The target was FeS cluster biogenesis domain-containing protein.

Target sequence: MIADNIIIMMCITDEATGIIQEMQKEMTPDLYLTLFSGGVGCGAPVIKLEMKPALEDDIIENISGFEIRIRPAIMKFLPDAEILVEDTFWGKKLKVKTVYGCR

Starting nanobody, numbered sequentially along the chain: QVQLVESGGGLVQAGGSLRLSCAASGSSFIILSMGWYRQAPGKQRELVAVITIDGTTNYADSVEGRSTISSDNAKNTVYLQLSSLKPEDTAVYYCNAELLFPRTTSFVVDYWGQGTQVTVSS

Modelled complex:
């Protein structure tokens, strides 16, 4: 019964892994990788991954070797989500793609 | 290390006005945009106003005509002036900044402030 935790089946692309590691080098040690709602789009929360202060009710998961904090309200939107990189005019940016909301 | 600090919130009577400030501090980044979002109880966070590096401004329909976003680039600070306040403007207001970190592989990160409460009483 080792897998009796709530299991979030997400993946992180190799390119996103590299950006997360660089991002962690720029942040203070009291900030943590956090999945949260960045707003609403197409009737569902827009999920984001950013470095944020911990909250007491955060759910902590290991995803692809990273300790990631999850705001409880968005847990139900995370199955099959992917953390990936999008190219922007200015540079590379982390994106969370979910199976809900705008695709 | 990056910090965004909001100020200027509080209790205001309907029909009044207020000015929110957000100062960005830290090193080794370029501010691509700064702006304000708000989240009312039981609702999702929504855009209020944003100003980009080229000076372009954008406003939500709900505040257009009664809000002004501006910046003081020397202080890395953005201001939101909101007038004709209504009870439905009651929310926590969050500063957001889109930051570019110019490195061997440049990357862009969105940063958020802790939020400042605005309460509009009738």
């Amino acid at each position: 019964m080792i897998a009796d935790n709530i299991i979030i089946m997400m993946c992180i692309t190799d390119e996103a892994t590299g950006i997360i590691q660089e991002m962690q080098k720029e942040m203070t040690p009291d900030l943590y990788l956090t999945l949260f709602s960045g707003g609403v789009g197409c009737g569902a929360p827009v999920i984001k991954l950013e470095m944020k202060p911990a909250l007491e009710d955060d759910i902590i998961e290991n995803i692809s070797g990273f300790e990631i904090r999850i705001r409880p309200a968005i847990m139900k939107f995370l199955p099959d989500a992917e953390i990936l990189v999008e190219d922007t005019f200015w540079g590379k940016k982390l994106k969370v793609k979910t199976v809900y909301g705008c695709r | 290390q990056v910090q965004l600090v909001e100020s200027g919130g509080g209790l205001v009577q309907a029909g009044g006005s207020l000015r929110l400030s957000c100062a960005a501090s830290g090193s080794s980044f370029i501010i691509l945009s700064m702006g304000w979002y708000r989240q009312a109880p039981g609702k999702q966070r929504e855009l209020v106003a944003v100003i980009t590096i080229d000076g372009t401004t954008n406003y939500a329909d709900s505040v257009e005509g009664r809000s002004t976003i501006s910046s003081d680039n020397a202080k890395n600070t953005v201001y939101l002036q909101l007038s004709s306040l209504k009870p439905e403007d009651t929310a926590v207001y969050y500063c957001n900044a889109e930051l570019l970190f110019p490195r061997t592989t440049s990357f862009v990160v969105d940063y958020w402030g802790q939020g400042t409460q605005v309460t509009v009483s009738s």

Every structure and binding effect described here was predicted by computation, not measured.

The first trial changed binder phenylalanine 101 to lysine and aspartate 110 to lysine, and the predicted interaction lost much of its strength against the starting sequence. Both positions lay in CDR3, the third binding loop. Phe101 had rested against target Glu26, while Asp110 had formed a salt bridge with target Lys93 and sat near the like-charged target Glu50. The variant could not be placed reliably on the target, and the effects of the edits could not be separated. The starting nanobody remained the parent sequence, the best design so far and the basis for the next trial.

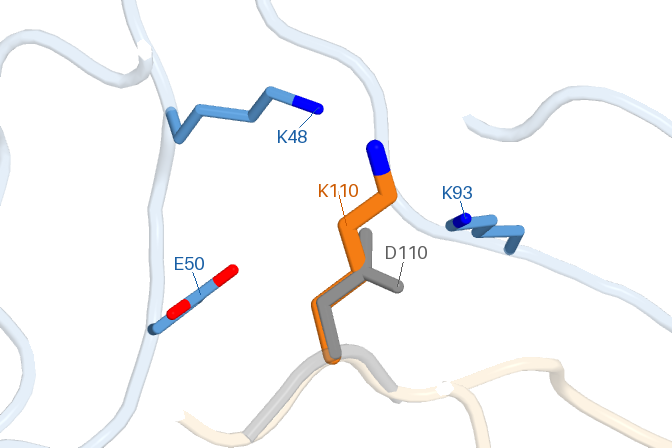
Aspartate 110 to lysine, overlaid on the parent pose near target Lys48, Glu50 and Lys93, with the old side chain gray, the new one orange and target residues blue. Dashes in these pictures mark polar contacts in a single prediction; only those that persist from model to model count as bonds in the text.

Per the model, the second trial, leucine 32 to methionine with arginine 103 to histidine, probably lowered affinity. Binder Leu32, in CDR1, had touched target Trp90, and Arg103, in CDR3, had made a salt bridge to target Glu26. Histidine is shorter than arginine and mostly uncharged, so that bridge may have been lost, but no dependable pose emerged to show it. Both edits were dropped.

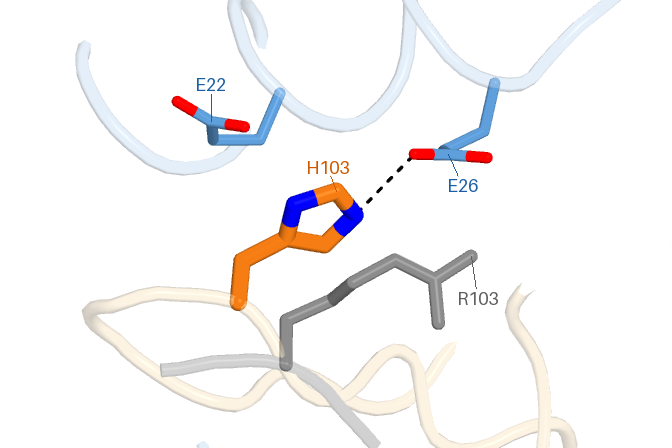
Arginine 103 to histidine, with target Glu22 and Glu26.

When the binder took on phenylalanine 107 to tyrosine and valine 108 to methionine in the third trial, its predicted engagement was severely impaired. In CDR3, Phe107 had lain against Ile19, Glu22 and Met23 of a target helix. Val108 had fitted among target Trp90, Gly91 and Lys93, its backbone hydrogen-bonded to that of target Lys92. An added hydroxyl or a longer side chain could have disturbed this arrangement, though the variant's placement was too uncertain to tell. Neither edit was kept.

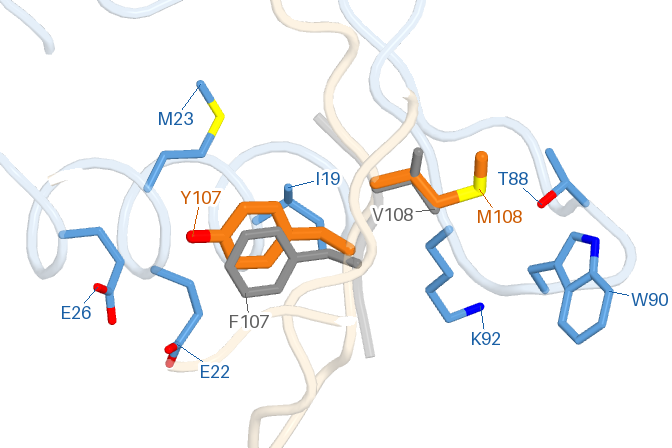
Phenylalanine 107 to tyrosine and valine 108 to methionine, with target residues including Ile19, Met23, Trp90 and Lys92.

The fourth trial, leucine 100 to threonine with tyrosine 111 to asparagine, was expected to weaken binding. These CDR3 residues had leaned on target Trp90 and Met27, respectively, and their smaller, polar replacements held no lasting contact. The binder shifted, bringing its Thr52 against target Trp90 while its Thr105 and Ser106 let go of target Lys92 and its Trp112 lost a hydrogen bond to target Glu50. Removing hydrophobic surface seemed to loosen the neighbors too, and the parent sequence stood.

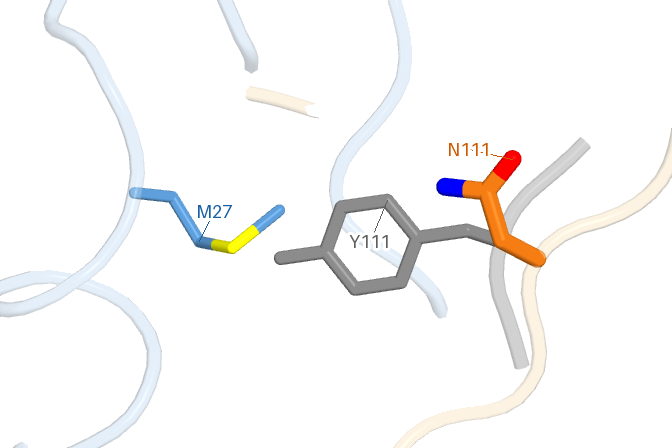
Tyrosine 111 to asparagine, with target Met27.

In the fifth trial, predicted affinity after the edit of phenylalanine 107 to aspartate was greatly reduced. No credible bound arrangement was found, and the edit was discarded. The ring had covered target Ile19 and Met23 beside Glu22. Aspartate probably paid twice there, because burying a charge against hydrophobic side chains is costly and a nearby glutamate repels it.

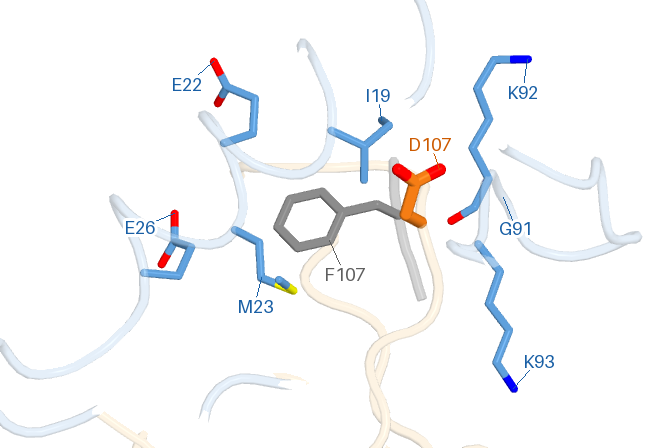
Phenylalanine 107 to aspartate, overlaid on the parent pose near target Ile19, Glu22, Met23 and Glu26.

The sixth trial looked at leucine 32 to tyrosine with aspartate 110 to arginine, and the prediction was much weaker binding. Tyrosine added bulk where binder Leu32 had met target Trp90, and arginine reversed the charge that had paired with target Lys93. Either might have mattered, but the model gave no trustworthy complex to inspect. The parent sequence was retained.

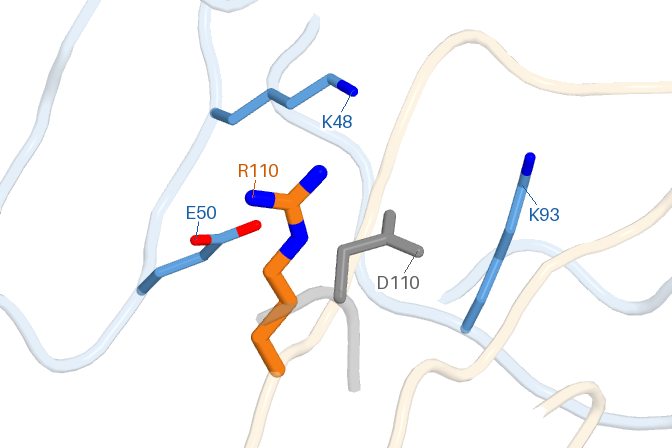
Aspartate 110 to arginine, with target Lys48, Glu50 and Lys93.

With phenylalanine 107 to leucine, in the seventh trial, the modelled interaction gained strength over the parent sequence. Leu107 still touched target Ile19 and Glu22 but no longer Met23. Further along the binder, Asp110 gained a backbone hydrogen bond with target Met51, Tyr111 exchanged target Met27 for Met51, and framework Trp112 settled against target Phe36. Leucine may have kept the site hydrophobic while letting the end of CDR3 lie better along the target strand carrying Met51. This variant became the parent sequence.

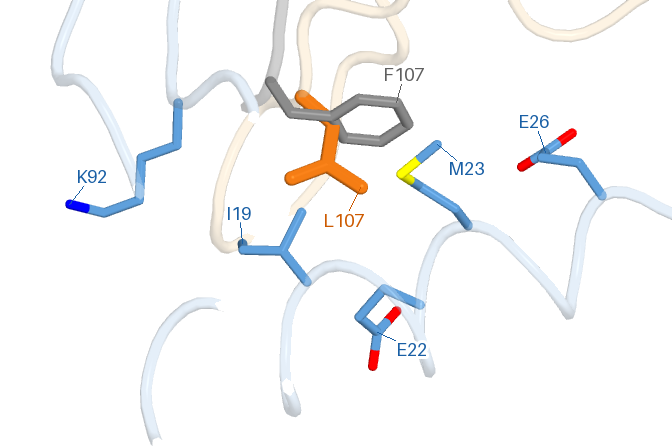
Phenylalanine 107 to leucine, with target Ile19, Glu22, Met23, Glu26 and Lys92.

According to the model, aspartate 110 to arginine alone, the eighth trial, probably did little to alter affinity. Aspartate had been attracted to target Lys93 and repelled by target Glu50. Arginine reversed those relationships and kept the backbone bond to target Met51, so the trade plausibly came out even. This cast suspicion on Tyr32 in the sixth trial, although the parent sequence had since changed. The edit was not adopted.

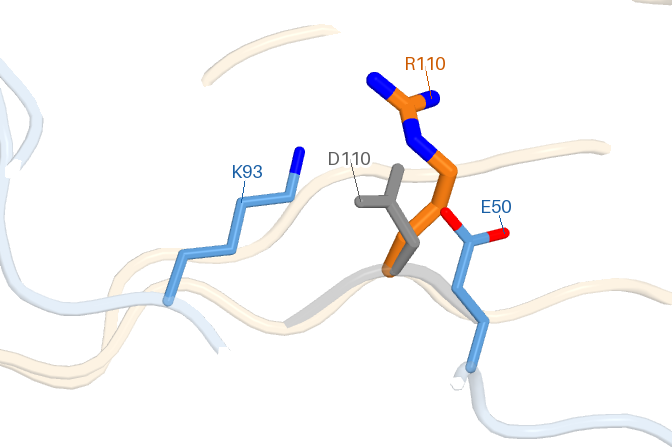
Aspartate 110 to arginine, with target Glu50 and Lys93.

Once the binder carried isoleucine 53 to phenylalanine and glutamate 98 to lysine, in the ninth trial, its engagement was predicted to suffer badly. Ile53, in CDR2, had touched target Trp90, and Glu98, in CDR3, had formed a salt bridge with target Lys93. Facing one lysine with another was a likely penalty, and the new ring may have crowded Trp90. With no reliable pose, both explanations stayed open, and the pair was set aside.

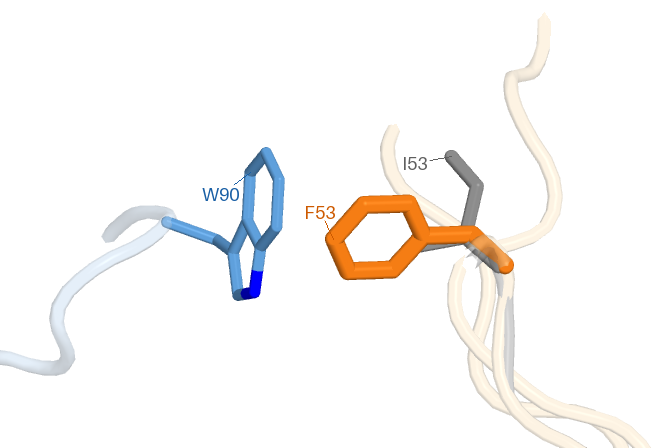
Isoleucine 53 to phenylalanine, overlaid on the parent pose beside target Trp90.

Tyrosine 111 to serine, the tenth trial, was expected to weaken binding sharply. The tyrosine had nestled among target Thr28, Leu31 and Met51, whereas serine only grazed target Met27. Binder Asp110 and Trp112 lost their backbone bonds to Met51, and Trp112 left target Phe36, while binder Val2 picked up a contact with Met27. The large ring therefore appeared to hold this whole stretch against the target. Tyr111 stayed.

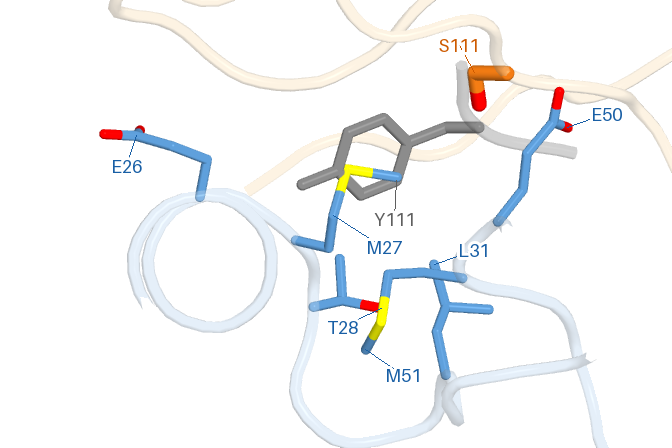
Tyrosine 111 to serine, with target residues including Met27, Thr28, Leu31 and Met51.

After serine 106 to proline and aspartate 110 to threonine, in the eleventh trial, computed affinity improved. Pro106, in CDR3, kept the backbone hydrogen bond with target Lys92 and may have stiffened the loop in its bound shape. Thr110 still touched target Glu50 and bonded to the backbone of target Met51, but shed both the repulsion from Glu50 and the salt bridge to target Lys93. Neither edit was tested alone, so the credit belonged to the pair, and both entered the parent sequence.

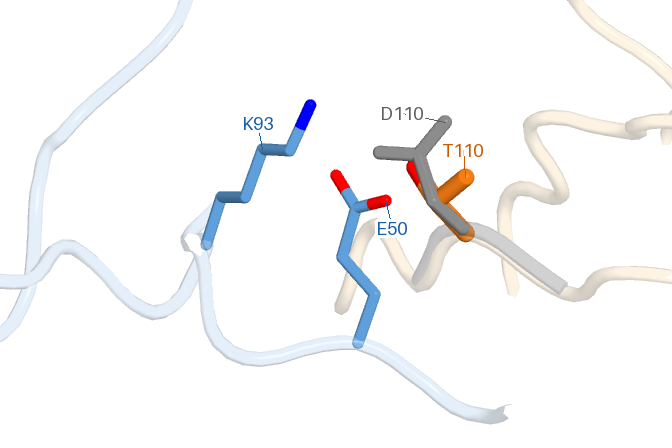
Aspartate 110 to threonine, with target Glu50 and Lys93.

Per the model, valine 108 to threonine with tyrosine 111 to methionine, the twelfth trial, probably lowered affinity a great deal. Threonine resembles valine in shape, but it put a hydroxyl where a methyl group had been, in the site lined by target Trp90, Gly91 and Lys93. Methionine removed the flat ring that had covered target Leu31 and Met51. The binder's position became uncertain, leaving the cause unresolved, and neither edit went forward.

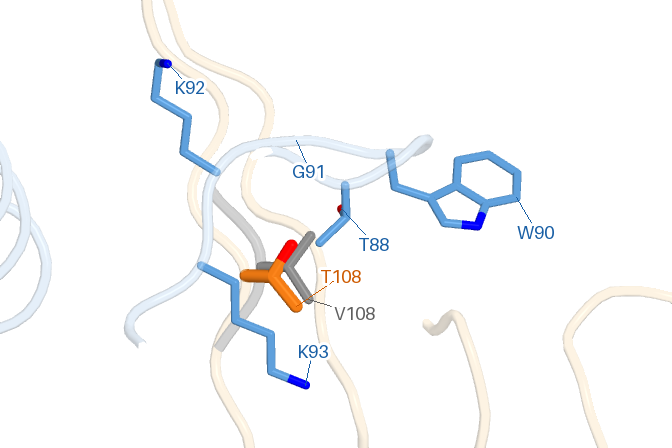
Valine 108 to threonine, overlaid on the parent pose near target Trp90, Gly91, Lys92 and Lys93.

When the binder took on leucine 107 to aspartate and tyrosine 111 to proline in the thirteenth trial, its modelled engagement was heavily impaired. Leu107 had rested on target Ile19, and Tyr111 on target Leu31 and Met51. No convincing complex formed in the model. That agreed with the earlier single edits, in which a charge at 107 and removal of the ring at 111 had each been costly. The parent sequence was unchanged.

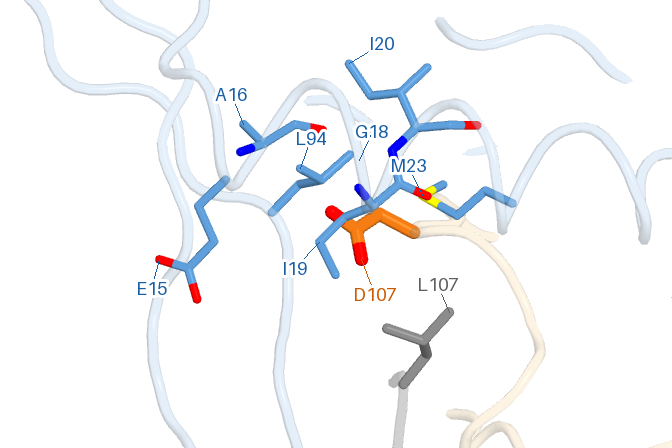
Leucine 107 to aspartate, overlaid on the parent pose near target Ile19, Ile20, Met23 and Leu94.

Threonine 104 to serine, the fourteenth trial, was expected to leave binding about as it was. Although the position lay within CDR3, neither residue made a persistent contact with the target, so losing a methyl group presumably changed little at the interface. The parent sequence kept Thr104.

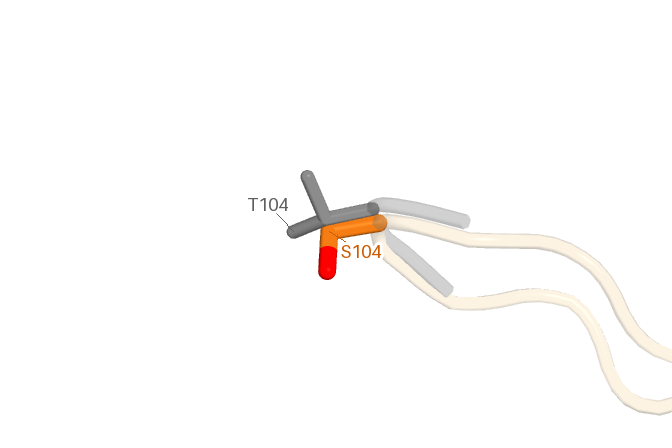
Threonine 104 to serine, with no target residue near enough to be drawn.

After leucine 107 to phenylalanine and tyrosine 111 to asparagine, in the fifteenth trial, predicted affinity fell steeply. Phe107 reached target Ile19, Glu22 and Lys92, while Asn111 touched target Met27 in place of Leu31 and Met51. Binder Ile53 and Val108 both came away from target Trp90, and Arg103 lost the salt bridge it then had with target Glu22. The pair undid a favorable edit and removed the ring at 111, so both changes may have contributed. Neither was kept.

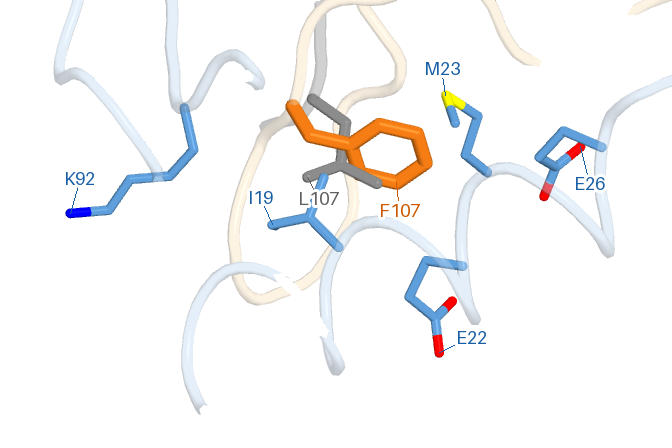
Leucine 107 to phenylalanine, with target Ile19, Glu22, Met23, Glu26 and Lys92.

The sixteenth trial examined valine 108 to isoleucine with threonine 110 to aspartate, and the prediction was a large drop in binding. Ile108 had the same partners as valine. Asp110 regained both its salt bridge with target Lys93 and its unfavorable closeness to target Glu50, and binder Phe101 lost touch with target Glu26. These modest changes did not explain so large a loss, especially since earlier parent sequences had carried Asp110. The variant was discarded.

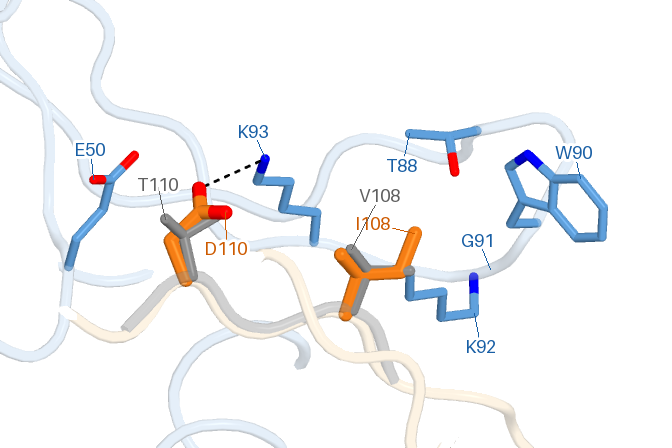
Valine 108 to isoleucine and threonine 110 to aspartate, with target residues including Glu50, Trp90 and Lys93.

With leucine 100 to tryptophan and valine 108 to leucine, in the seventeenth trial, the computed interaction was far weaker than that of the parent sequence. Both original binder residues had pressed against target Trp90, and enlarging them together may have overfilled the space around its ring. The model offered no firm placement to confirm this, and both edits were dropped.

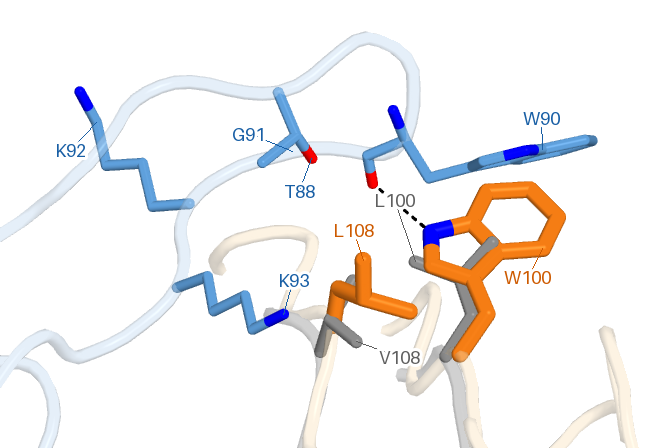
Leucine 100 to tryptophan and valine 108 to leucine, with target Thr88, Trp90, Gly91, Lys92 and Lys93.

By the model's estimate, tyrosine 111 to arginine, the eighteenth trial, probably lowered affinity greatly. The variant had no well-defined pose. Arginine is large, but its flexible, charged side chain was likely a poor substitute for an aromatic ring against target Leu31 and Met51. Size alone seemed insufficient here, and tyrosine was retained.

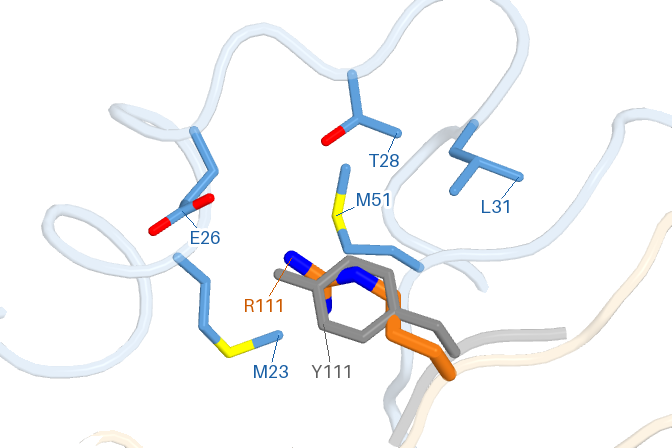
Tyrosine 111 to arginine, with target Met23, Glu26, Thr28, Leu31 and Met51.

When the binder took on leucine 107 to tryptophan and valine 109 to methionine in the nineteenth trial, its predicted engagement was enhanced. Trp107 left target Ile19 and spread across Glu22, Met23, Glu26 and Lys92. Met109, also in CDR3, kept valine's contact with target Met23 and extended to Glu50 and Met51. Binder Gln1 moved from target Thr28 to Pro29, Val2 gained a backbone bond with target Met27, and Arg103 lost its bridge to target Glu22. The larger side chains may have filled more of the space between the target's helix and strands, though their separate contributions were unknown. Both were carried forward.

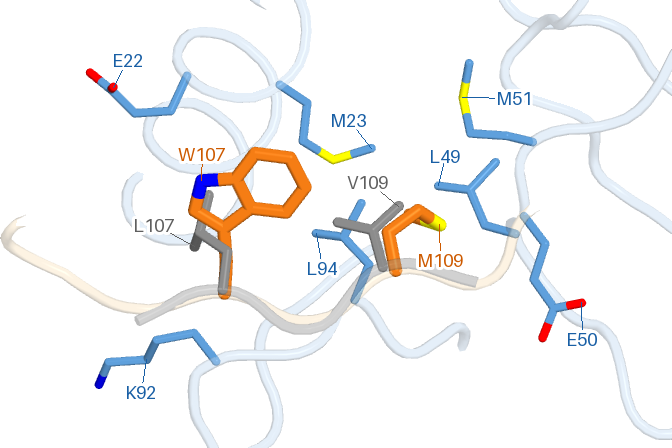
Leucine 107 to tryptophan and valine 109 to methionine, with target residues including Glu22, Met23, Glu50, Met51 and Lys92.

That variant was the best overall, with a confidently modelled interface and far better predicted binding than the start. Its net edits were serine 106 to proline, phenylalanine 107 to tryptophan, valine 109 to methionine and aspartate 110 to threonine.

Final sequence: QVQLVESGGGLVQAGGSLRLSCAASGSSFIILSMGWYRQAPGKQRELVAVITIDGTTNYADSVEGRSTISSDNAKNTVYLQLSSLKPEDTAVYYCNAELLFPRTTPWVMTYWGQGTQVTVSS

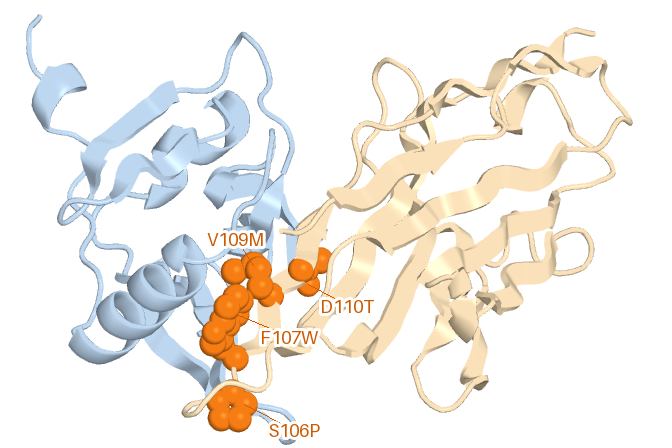
The whole final complex, with the target pale blue, the binder pale orange and the side chains that differ from the start as orange spheres.

The predictions favored a binder that held this target mainly through CDR3, with backbone hydrogen bonds from binder positions 106 and 108 to target Lys92, and from 110 and the adjoining framework Trp112 to target Met51. The clearest side-chain preferences were tyrosine at 111, against target Leu31 and Met51, and a hydrophobic residue at 107, against the target helix. Leucine served there, and tryptophan did better when paired with methionine at 109. At 110, between opposite target charges, reversing the charge gained nothing, while neutral threonine was favored together with proline at 106.

The predictions also favored keeping binder Val108, Leu32 and Leu100 around the target segment bearing Trp90, Glu98 opposite target Lys93, and Phe101 and Arg103 beside target Glu26, although these were only ever changed in paired edits. The changes most clearly to avoid were aspartate at 107 and a small polar or charged residue in place of the ring at 111.